# Fitting a minibinder to a DNA repair methyltransferase

A glutamate sits on a helix near the end of methylated-DNA--protein-cysteine methyltransferase, its charge right beside a greasy isoleucine and leucine. That helix and the loops around it make up the site for an 89-residue helical binder. Every structure and every verdict on binding here comes from computation, not measurement.

Target sequence: MLYKSKYASPLGNLLILADNSSVLGLWFEDQKYYGASYSLEEAVYQENRVIKKVKEWLSDYFDGRKPAKEHLSLAPKVTDFRQKVLSILQTVPYGQTITYQQILDKLKENYGENVGSARAVGGAVGHNPISIIIPCHRVIGSDGSLTGYAGGIERKLKLLTLEDIR

Starting binder: SEERKRRDKKEIARAHRGIMEFLIRFYGSKRPLNKEERRELKEALRHLKKVDKLLKRHPDISDEEKETAKVFKKFLKEFIEKRRRLERQ

Folding the sequences together gives this model.
């Protein structure tokens, strides 16, 4: 059974998707790739235990606190390659950034030189199904580019400035 | 020429990086401009003027680079307005 619920954030409305145990999605309602491959109409509008925890996490996050995600089980439905990218993203601390090239370099160190390309890394980052909690907004271009964020450049910059990157 | 365009795109990227670093460091700050912030703001504005000039030189530069410049200009203007209000206290 899939559950969904809305959350009003300072940066726009979010949709939360969960099963009984894990977060499956978190999207800004007007972002690219909204809903990923899920049939969202089949999910029930209902807060379960998982969604309540996500809403608490989001409240803490937008209040400027650094909520720990160890209490959230994340189950993004993505390809094996994209899962590897998302796992690297989850290591980027609050208030810090990583470049697409640095992600690719880490992938090559872990899986070999033929693991992927900069374009493939960009695709994985842009298709992140769990916005904010998996911090794809913390990925920037080596040239300082803010492109590639499914929520748009302005929202990405607001998230980065919210985190008070010193 | 293609070489000039390539060189100018690198200069746009460097200028955008400078603006982004300024905004990430200072946009959320709630205190009046100090001397260092004023100096860094001047440099960020100099970067923005350079980007505007280079984008005009190359109207076929990607929509993404143009949108980035618009967003950075918006955020710098908001920053200046916020700081002017704080300084009037």
């Amino acid at each position: 059974m899939l559950y969904k619920s809305k959350y009003a954030s300072p940066l726009g409305n979010l949709l939360i998707l969960a099963d009984n145990s894990s977060v499956l999605g978190l999207w800004f309602e007007d972002q690219k790739y909204y809903g990923a491959s899920y049939s969202l109409e089949e999910a029930v509008y209902q807060e379960n235990r998982v969604i309540k925890k996500v809403k608490e996490w989001l409240s803490d996050y937008f209040d400027g606190r650094k909520p720990a995600k160890e209490h959230l089980s994340l189950a993004p439905k993505v390809t094996d390659f994209r899962q590897k990218v998302l796992s690297i993203l989850q290591t980027v601390p609050y208030g810090q950034t990583i470049t697409y090239q640095q992600i690719l370099d880490k992938l090559k160190e872990n899986y070999g030189e033929n693991v992927g390309s900069a374009r493939a890394v960009g695709g994985a980052v842009g298709h992140n199904p769990i916005s904010i909690i998996i911090p794809c907004h913390r990925v920037i271009g080596s040239d300082g580019s803010l492109t590639g964020y499914a929520g748009g450049i302005e929202r990405k910059l607001k998230l980065l400035t919210l985190e008070d990157i010193r | 020429s293609e070489e000039r365009k390539r060189r100018d795109k690198k200069e746009i990227a460097r200028a955008h990086r400078g603006i982004m670093e300024f905004l990430i460091r200072f946009y959320g700050s709630k205190r009046p401009l100090n001397k260092e912030e004023r100096r860094e703001l001047k440099e960020a504005l100099r970067h923005l003027k350079k980007v505007d000039k280079l984008l005009k030189r190359h109207p076929d530069i990607s929509d993404e680079e143009k949108e980035t410049a618009k967003v950075f200009k918006k955020f710098l203007k908001e920053f200046i307005e916020k700081r002017r209000r704080l300084e009037r206290q």

Residues numbered up to 89 are the binder's, and those from 95 upward are the target's. The binder's first helix runs past the target's D143 and G144 toward L160. Its third helix lies along I153, L157 and that glutamate, E154. Each step edits the best design so far and is compared with it.

## Across the binder's helices

Q: Is the interaction with the target likely to be reinforced by I24F and T68V?

A: No, likely undermined. In the first helix, F24 keeps L160 but trades I165 for T161, while R17 and M20 lose G144. In the third, V68 settles against I153, which threonine only grazed. The bulky ring may shift the first helix, though either edit could be responsible. Both are dropped.

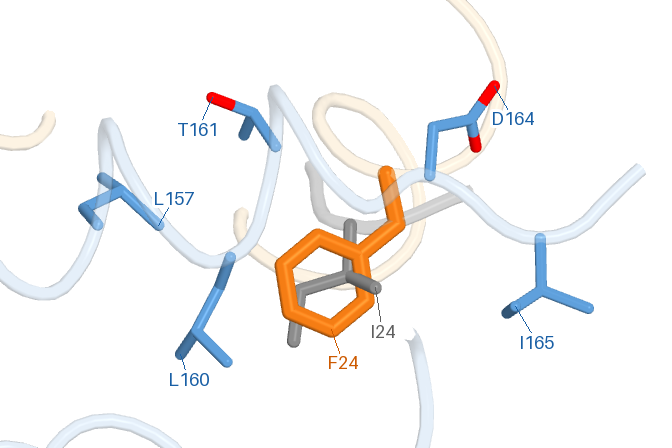
I24F near the target's L160, T161 and I165, with the old side chain gray, the new one orange and target residues blue. Only one of the repeated predictions is pictured each time, with dashes for its possible hydrogen bonds; some don't hold up in repeat predictions, and the text doesn't count them.

Q: Is predicted binding worse or better with H47D?

A: Neither; about the same. Position 47, in the second helix, makes no lasting target contact as either residue. H47 stays.

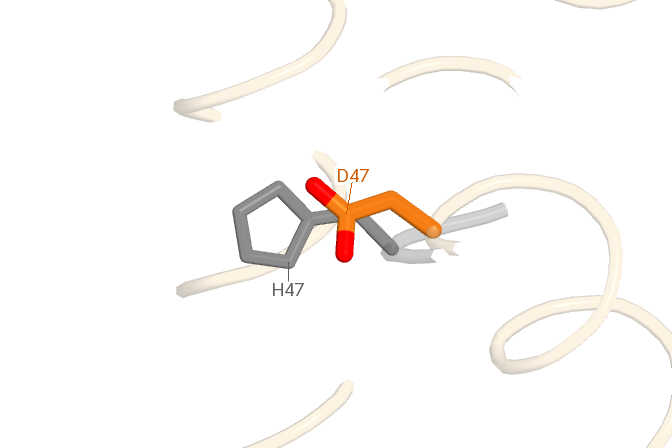
H47D, with no target residue close enough to draw.

Q: Is modelled binding better after H16N, E64D and E65L, or not?

A: Better, yes. N16 meets G144, where histidine had no steady contact. In the third helix, the shorter D64 adds a hydrogen bond to T147, and L65 rests against D143 and S145, which glutamate did not. T68 also gains a hydrogen bond to the L146 backbone. Shedding a negative charge near D143 may help too. All three edits are kept.

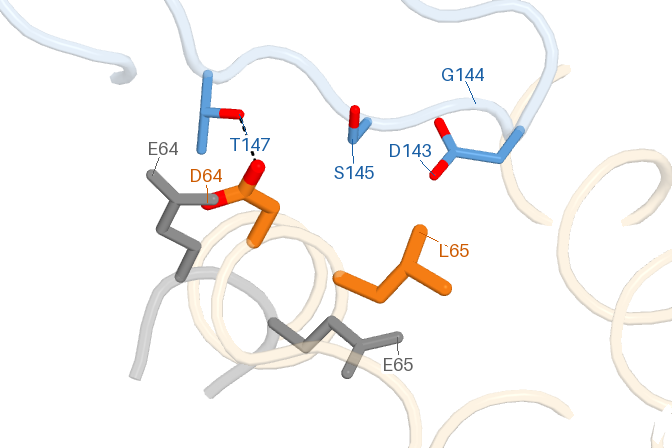
E64D and E65L beside the target's D143, S145 and T147.

Q: Are I24V and F75H likely to reinforce the interaction?

A: No, likely to undermine it. V24 keeps isoleucine's contacts with L160 and D164. On the third helix, H75 holds E154 and L157 but loses K158, and F72 slips off L157. A smaller, more polar ring probably covers this stretch less well. Neither edit stays.

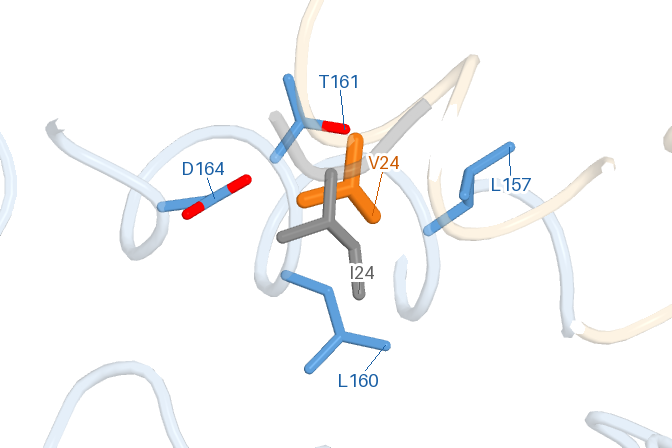
I24V near the target's L160 and D164.

Q: Is predicted binding worse or better with I24Y, Y27E and F75W?

A: Far worse. The variant cannot be placed reliably on the target, so there are no new contacts to read. Larger rings may crowd L160 at position 24 and L157 at position 75, while E27 removes the loop's aromatic contact with T161. The edits are discarded.

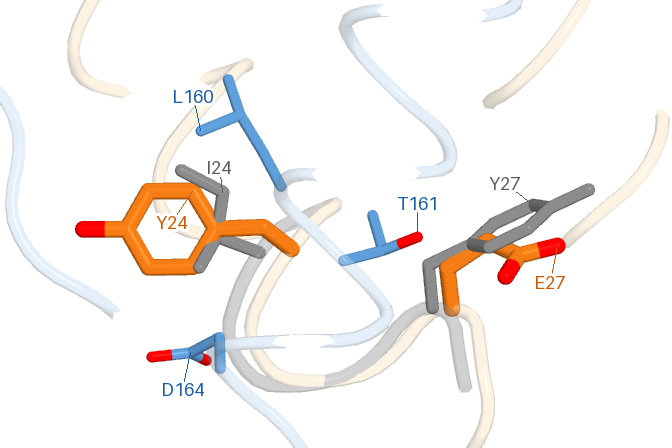
I24Y and Y27E near the target's L160, T161 and D164.

## The aspartate loop and the neighboring helix

Q: Is modelled binding better after N16H, or not?

A: Not better; essentially unchanged. The restored histidine touches G144 and adds a hydrogen bond to its backbone. Since this reversal costs nothing evident, the earlier gain probably comes from D64, L65 or both. N16 stays.

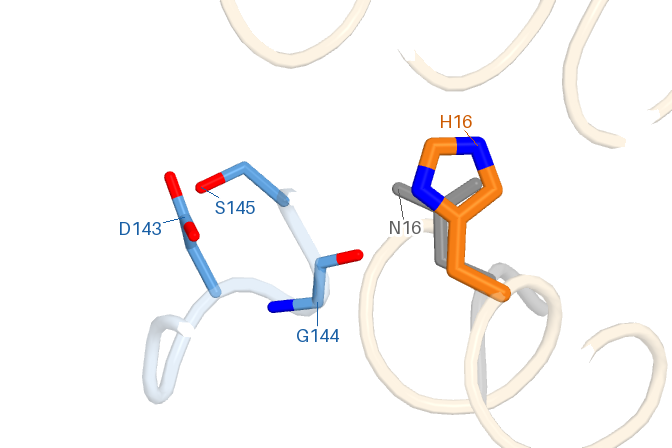
N16H beside the target's D143, G144 and S145.

Q: Is the interaction likely to be reinforced by A13V, E67P and F72R?

A: No, likely badly undermined, with no dependable bound structure. A13 sat against D143, E67 against I153, and F72 against L146 and L157. Proline may disrupt the third helix, and arginine would put a charge between two leucines. None of the edits is kept.

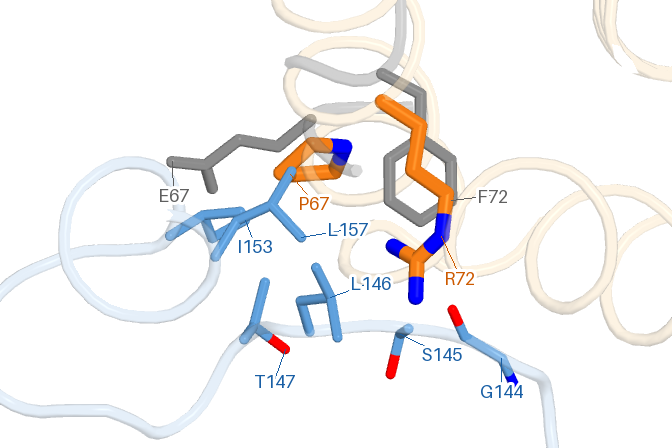
F72R and E67P laid onto the earlier design's pose, near the target's L146, I153 and L157.

Q: Is predicted binding worse or better with D64L and F75T?

A: Far worse, and again the binder's placement is uncertain. Leucine cannot make aspartate's hydrogen bond to T147, and threonine is probably too short to span E154, L157 and K158. Both edits are dropped.

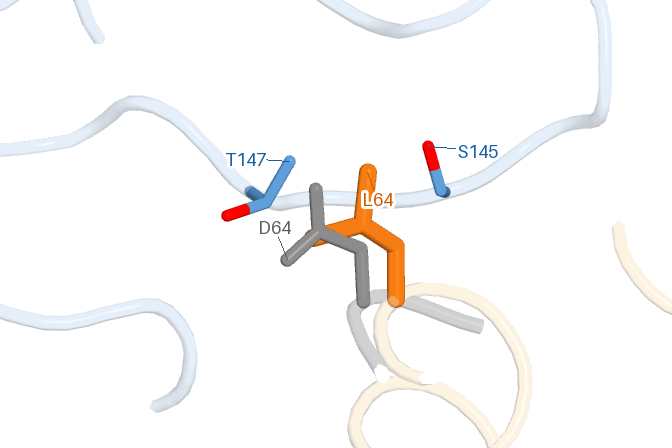
D64L beside the target's S145 and T147.

Q: Is modelled binding better after A13P and F75H, or not?

A: Not. It's far worse. P13 still touches D143, but N16 loses G144 and M20 loses I140, perhaps because proline distorts the first helix. H75 again misses K158. The best design so far stands.

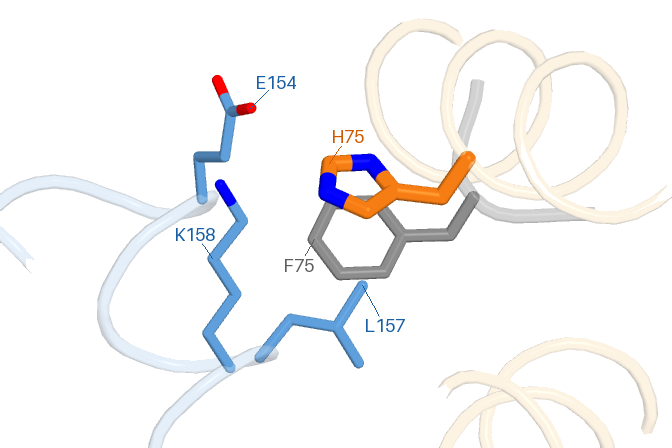
F75H against the target's E154, L157 and K158.

Q: Are A13L, L65K and E67K likely to reinforce the interaction?

A: No, likely to undermine it severely. L13 stays on D143, but K65 gives up leucine's contacts with D143 and S145, and K67 only brushes I153. D64's hydrogen bond to T147 goes too. The third helix seems to loosen from the loop, even though lysine's charge might have suited D143. All are discarded.

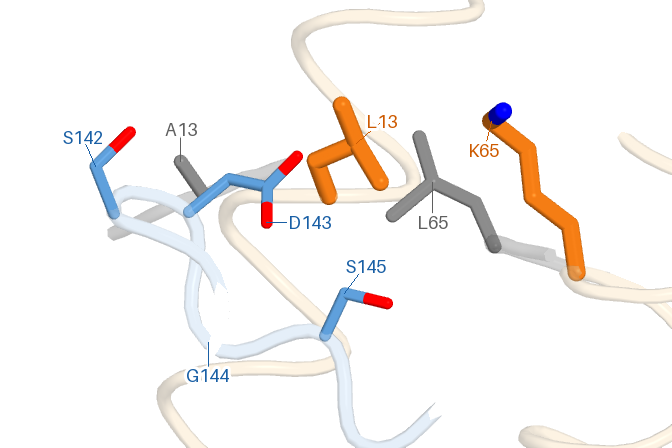
A13L and L65K around the target's S142, D143 and S145.

## Along the target's helix

Q: Is predicted binding worse or better with Y27H and F75G?

A: Far worse. H27 keeps tyrosine's contact with T161, but G75 has no side chain to reach E154, L157 or K158. L65 also loses S145, and the binder's E78 comes close to the like-charged E154. The missing ring is the likelier cause. Neither edit stays.

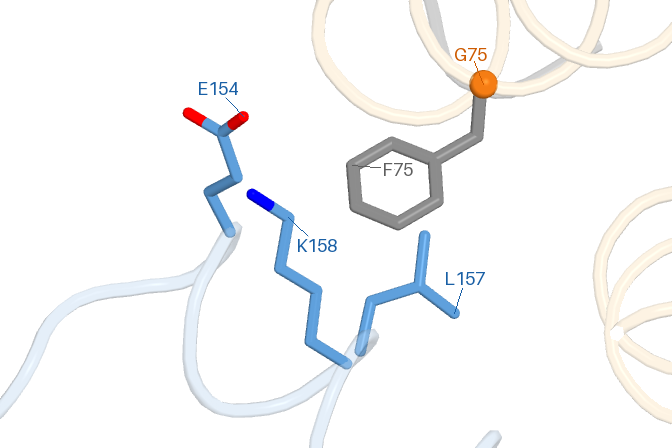
F75G beside the target's E154, L157 and K158.

Q: Is modelled binding better after A13N, L65Y and F75I, or not?

A: Not. It's much worse. N13 only skims D143 and G144, Y65 loses leucine's hold on the loop, and I75 hardly reaches E154 and L157. The D64 hydrogen bond disappears as well. Greasiness alone may not replace a flat ring at 75, though the other edits cloud that reading. All are dropped.

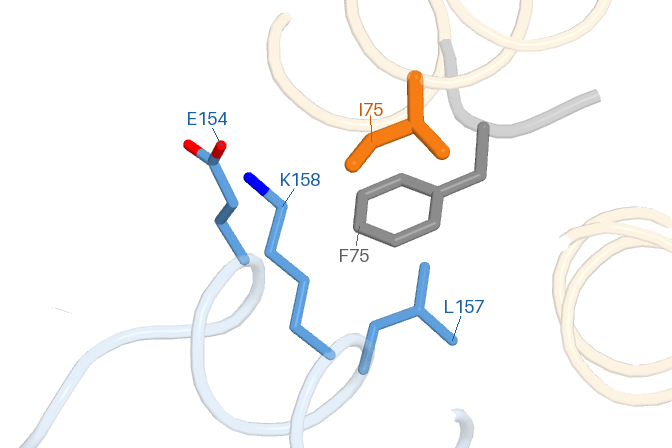
F75I near the target's E154, L157 and K158.

Q: Is the interaction likely to be reinforced by E67K, T68V and F75I?

A: No, likely greatly undermined, and no trustworthy complex emerges. Valine lacks the hydroxyl that presumably bonds T68 to the L146 backbone. K67 and I75 both made only faint contact in earlier variants. The best design so far is unchanged.

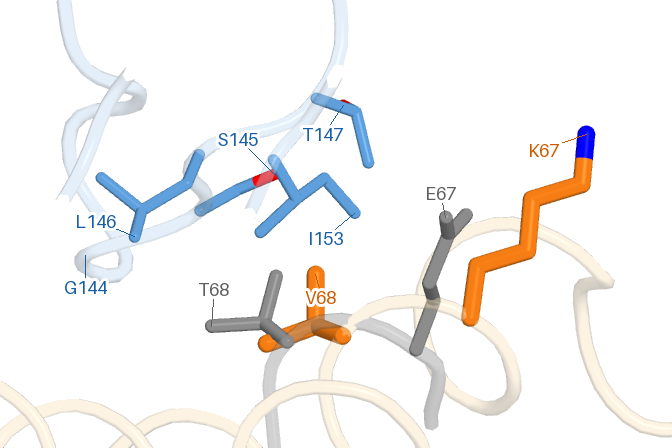
T68V and E67K near the target's L146, T147 and I153.

Q: Is predicted binding worse or better with V71R?

A: Worse. Valine touched both I153 and E154. Arginine keeps only I153 and forms no salt bridge with the glutamate, while F72 loses L157 and K74 loses its packing against E154. The long side chain appears to disturb a snug fit, so V71 stays.

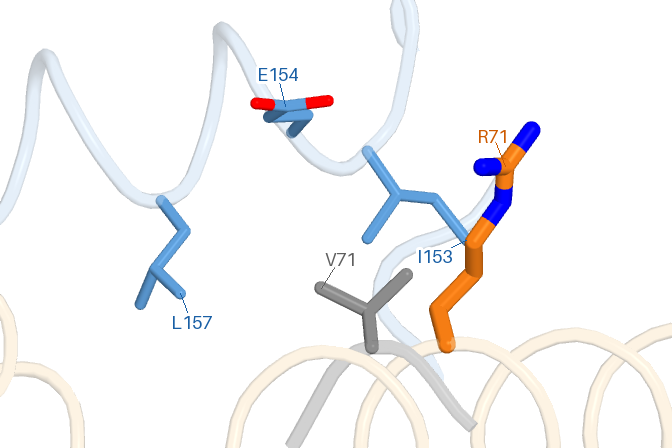
V71R beside the target's I153, E154 and L157.

## The binder's loop and the edges of the site

Q: Is modelled binding better after G28N, or not?

A: Better, yes, and by a lot. Glycine, in the loop after the first helix, made no steady contact. Asparagine hydrogen bonds to T161 through both its backbone and its side chain, and leans on I165. R25 and F26 also engage R166. The amide seems to fasten this loop to the end of the target's helix, and N28 is kept.

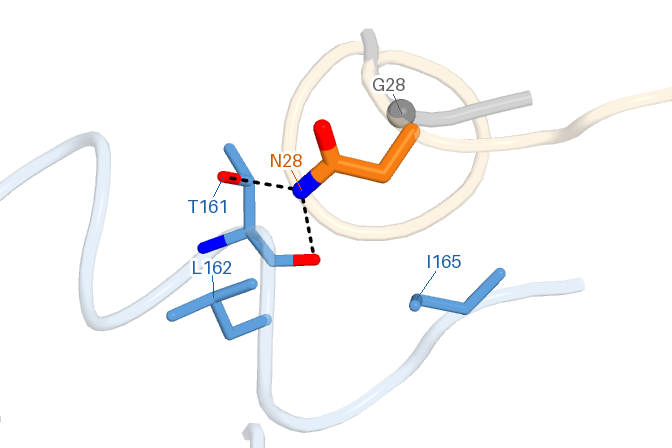
G28N beside the target's T161, L162 and I165.

Q: Are M20L and I24K likely to reinforce the interaction?

A: Yes, likely so. K24 leaves L160 and hydrogen bonds to the G95 backbone, while L23 gains L157. L20 only grazes I140, L157 and L160, where methionine sat against T97 and I140, and N28 loses I165. Lysine's reach to a new polar partner may outweigh the lost packing, but the edits are not tested apart. Both are kept.

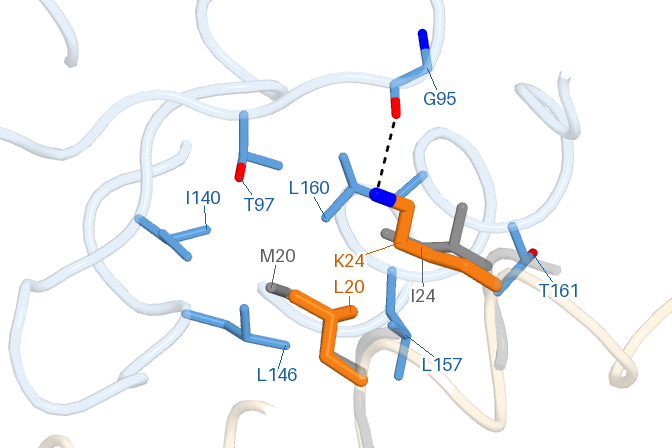
I24K and M20L among the target's G95, T97, I140 and L160.

Q: Is predicted binding worse or better with H47D on this design?

A: Neither; about the same. Position 47 still has no lasting target contact. L23 loses L157, with no apparent cost. H47 remains.

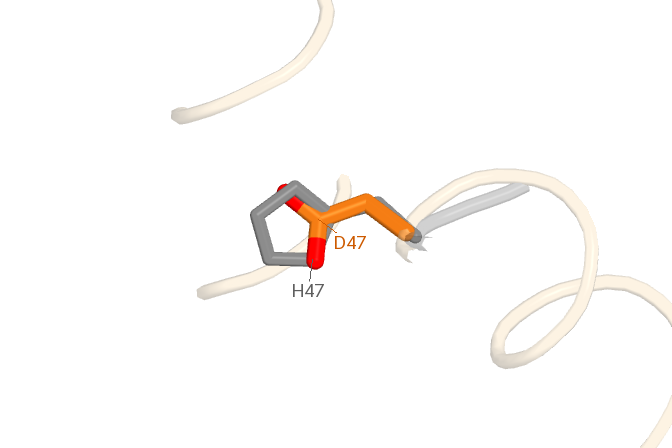
H47D, again with no target residue near enough to draw.

Q: Is modelled binding better after E67Q, or not?

A: Not better; effectively unchanged. Glutamine lies against T147 and I153 just as glutamate does, suggesting that shape matters more here than negative charge. E67 stays.

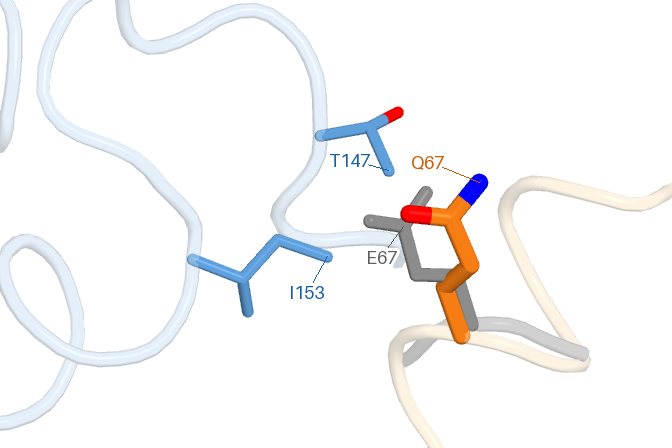
E67Q against the target's T147 and I153.

## What this target wants

The best design overall carries H16N, M20L, I24K, G28N, E64D and E65L. It is predicted to bind far better than the start, with a confidently modelled interface.

Final binder: SEERKRRDKKEIARANRGILEFLKRFYNSKRPLNKEERRELKEALRHLKKVDKLLKRHPDISDDLKETAKVFKKFLKEFIEKRRRLERQ

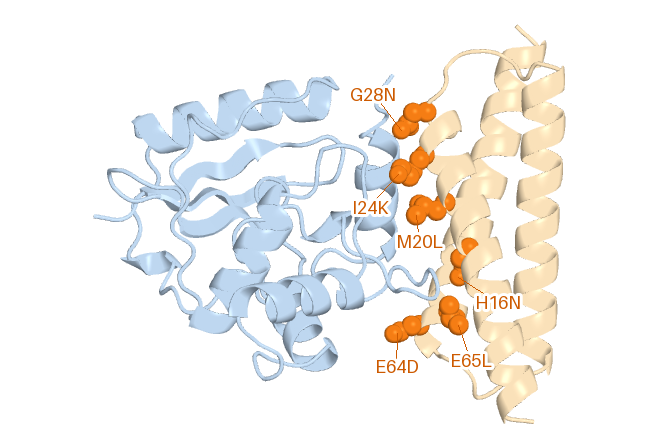
The final complex, with the target pale blue, the binder pale orange and side chains that differ from the start as orange spheres.

Against the target's helix, the predictions favor compact V71 on I153 and E154, F72 on L146 and L157, and F75 spanning E154, L157 and K158, with K74 forming a salt bridge to E154. Every variant that replaces F75 fares worse, though each carries other edits too.

At the loop from D143 to T147, they favor small A13, a leucine at 65 and short hydrogen bonders: D64 for T147 and T68 for the L146 backbone. Asparagine or histidine serves at 16, and glutamate or glutamine at 67.

At the other end, the clearest predicted gain from a single edit is N28 bonding to T161, next to Y27. A long, polar K24 reaching G95 is favored in combination with L20.

The predictions argue against arginine at 71. Less certainly, because the edits come in groups, they disfavor prolines in the contacting helices, aromatic rings at 24, lysine at 65 or 67, and a charge at 72.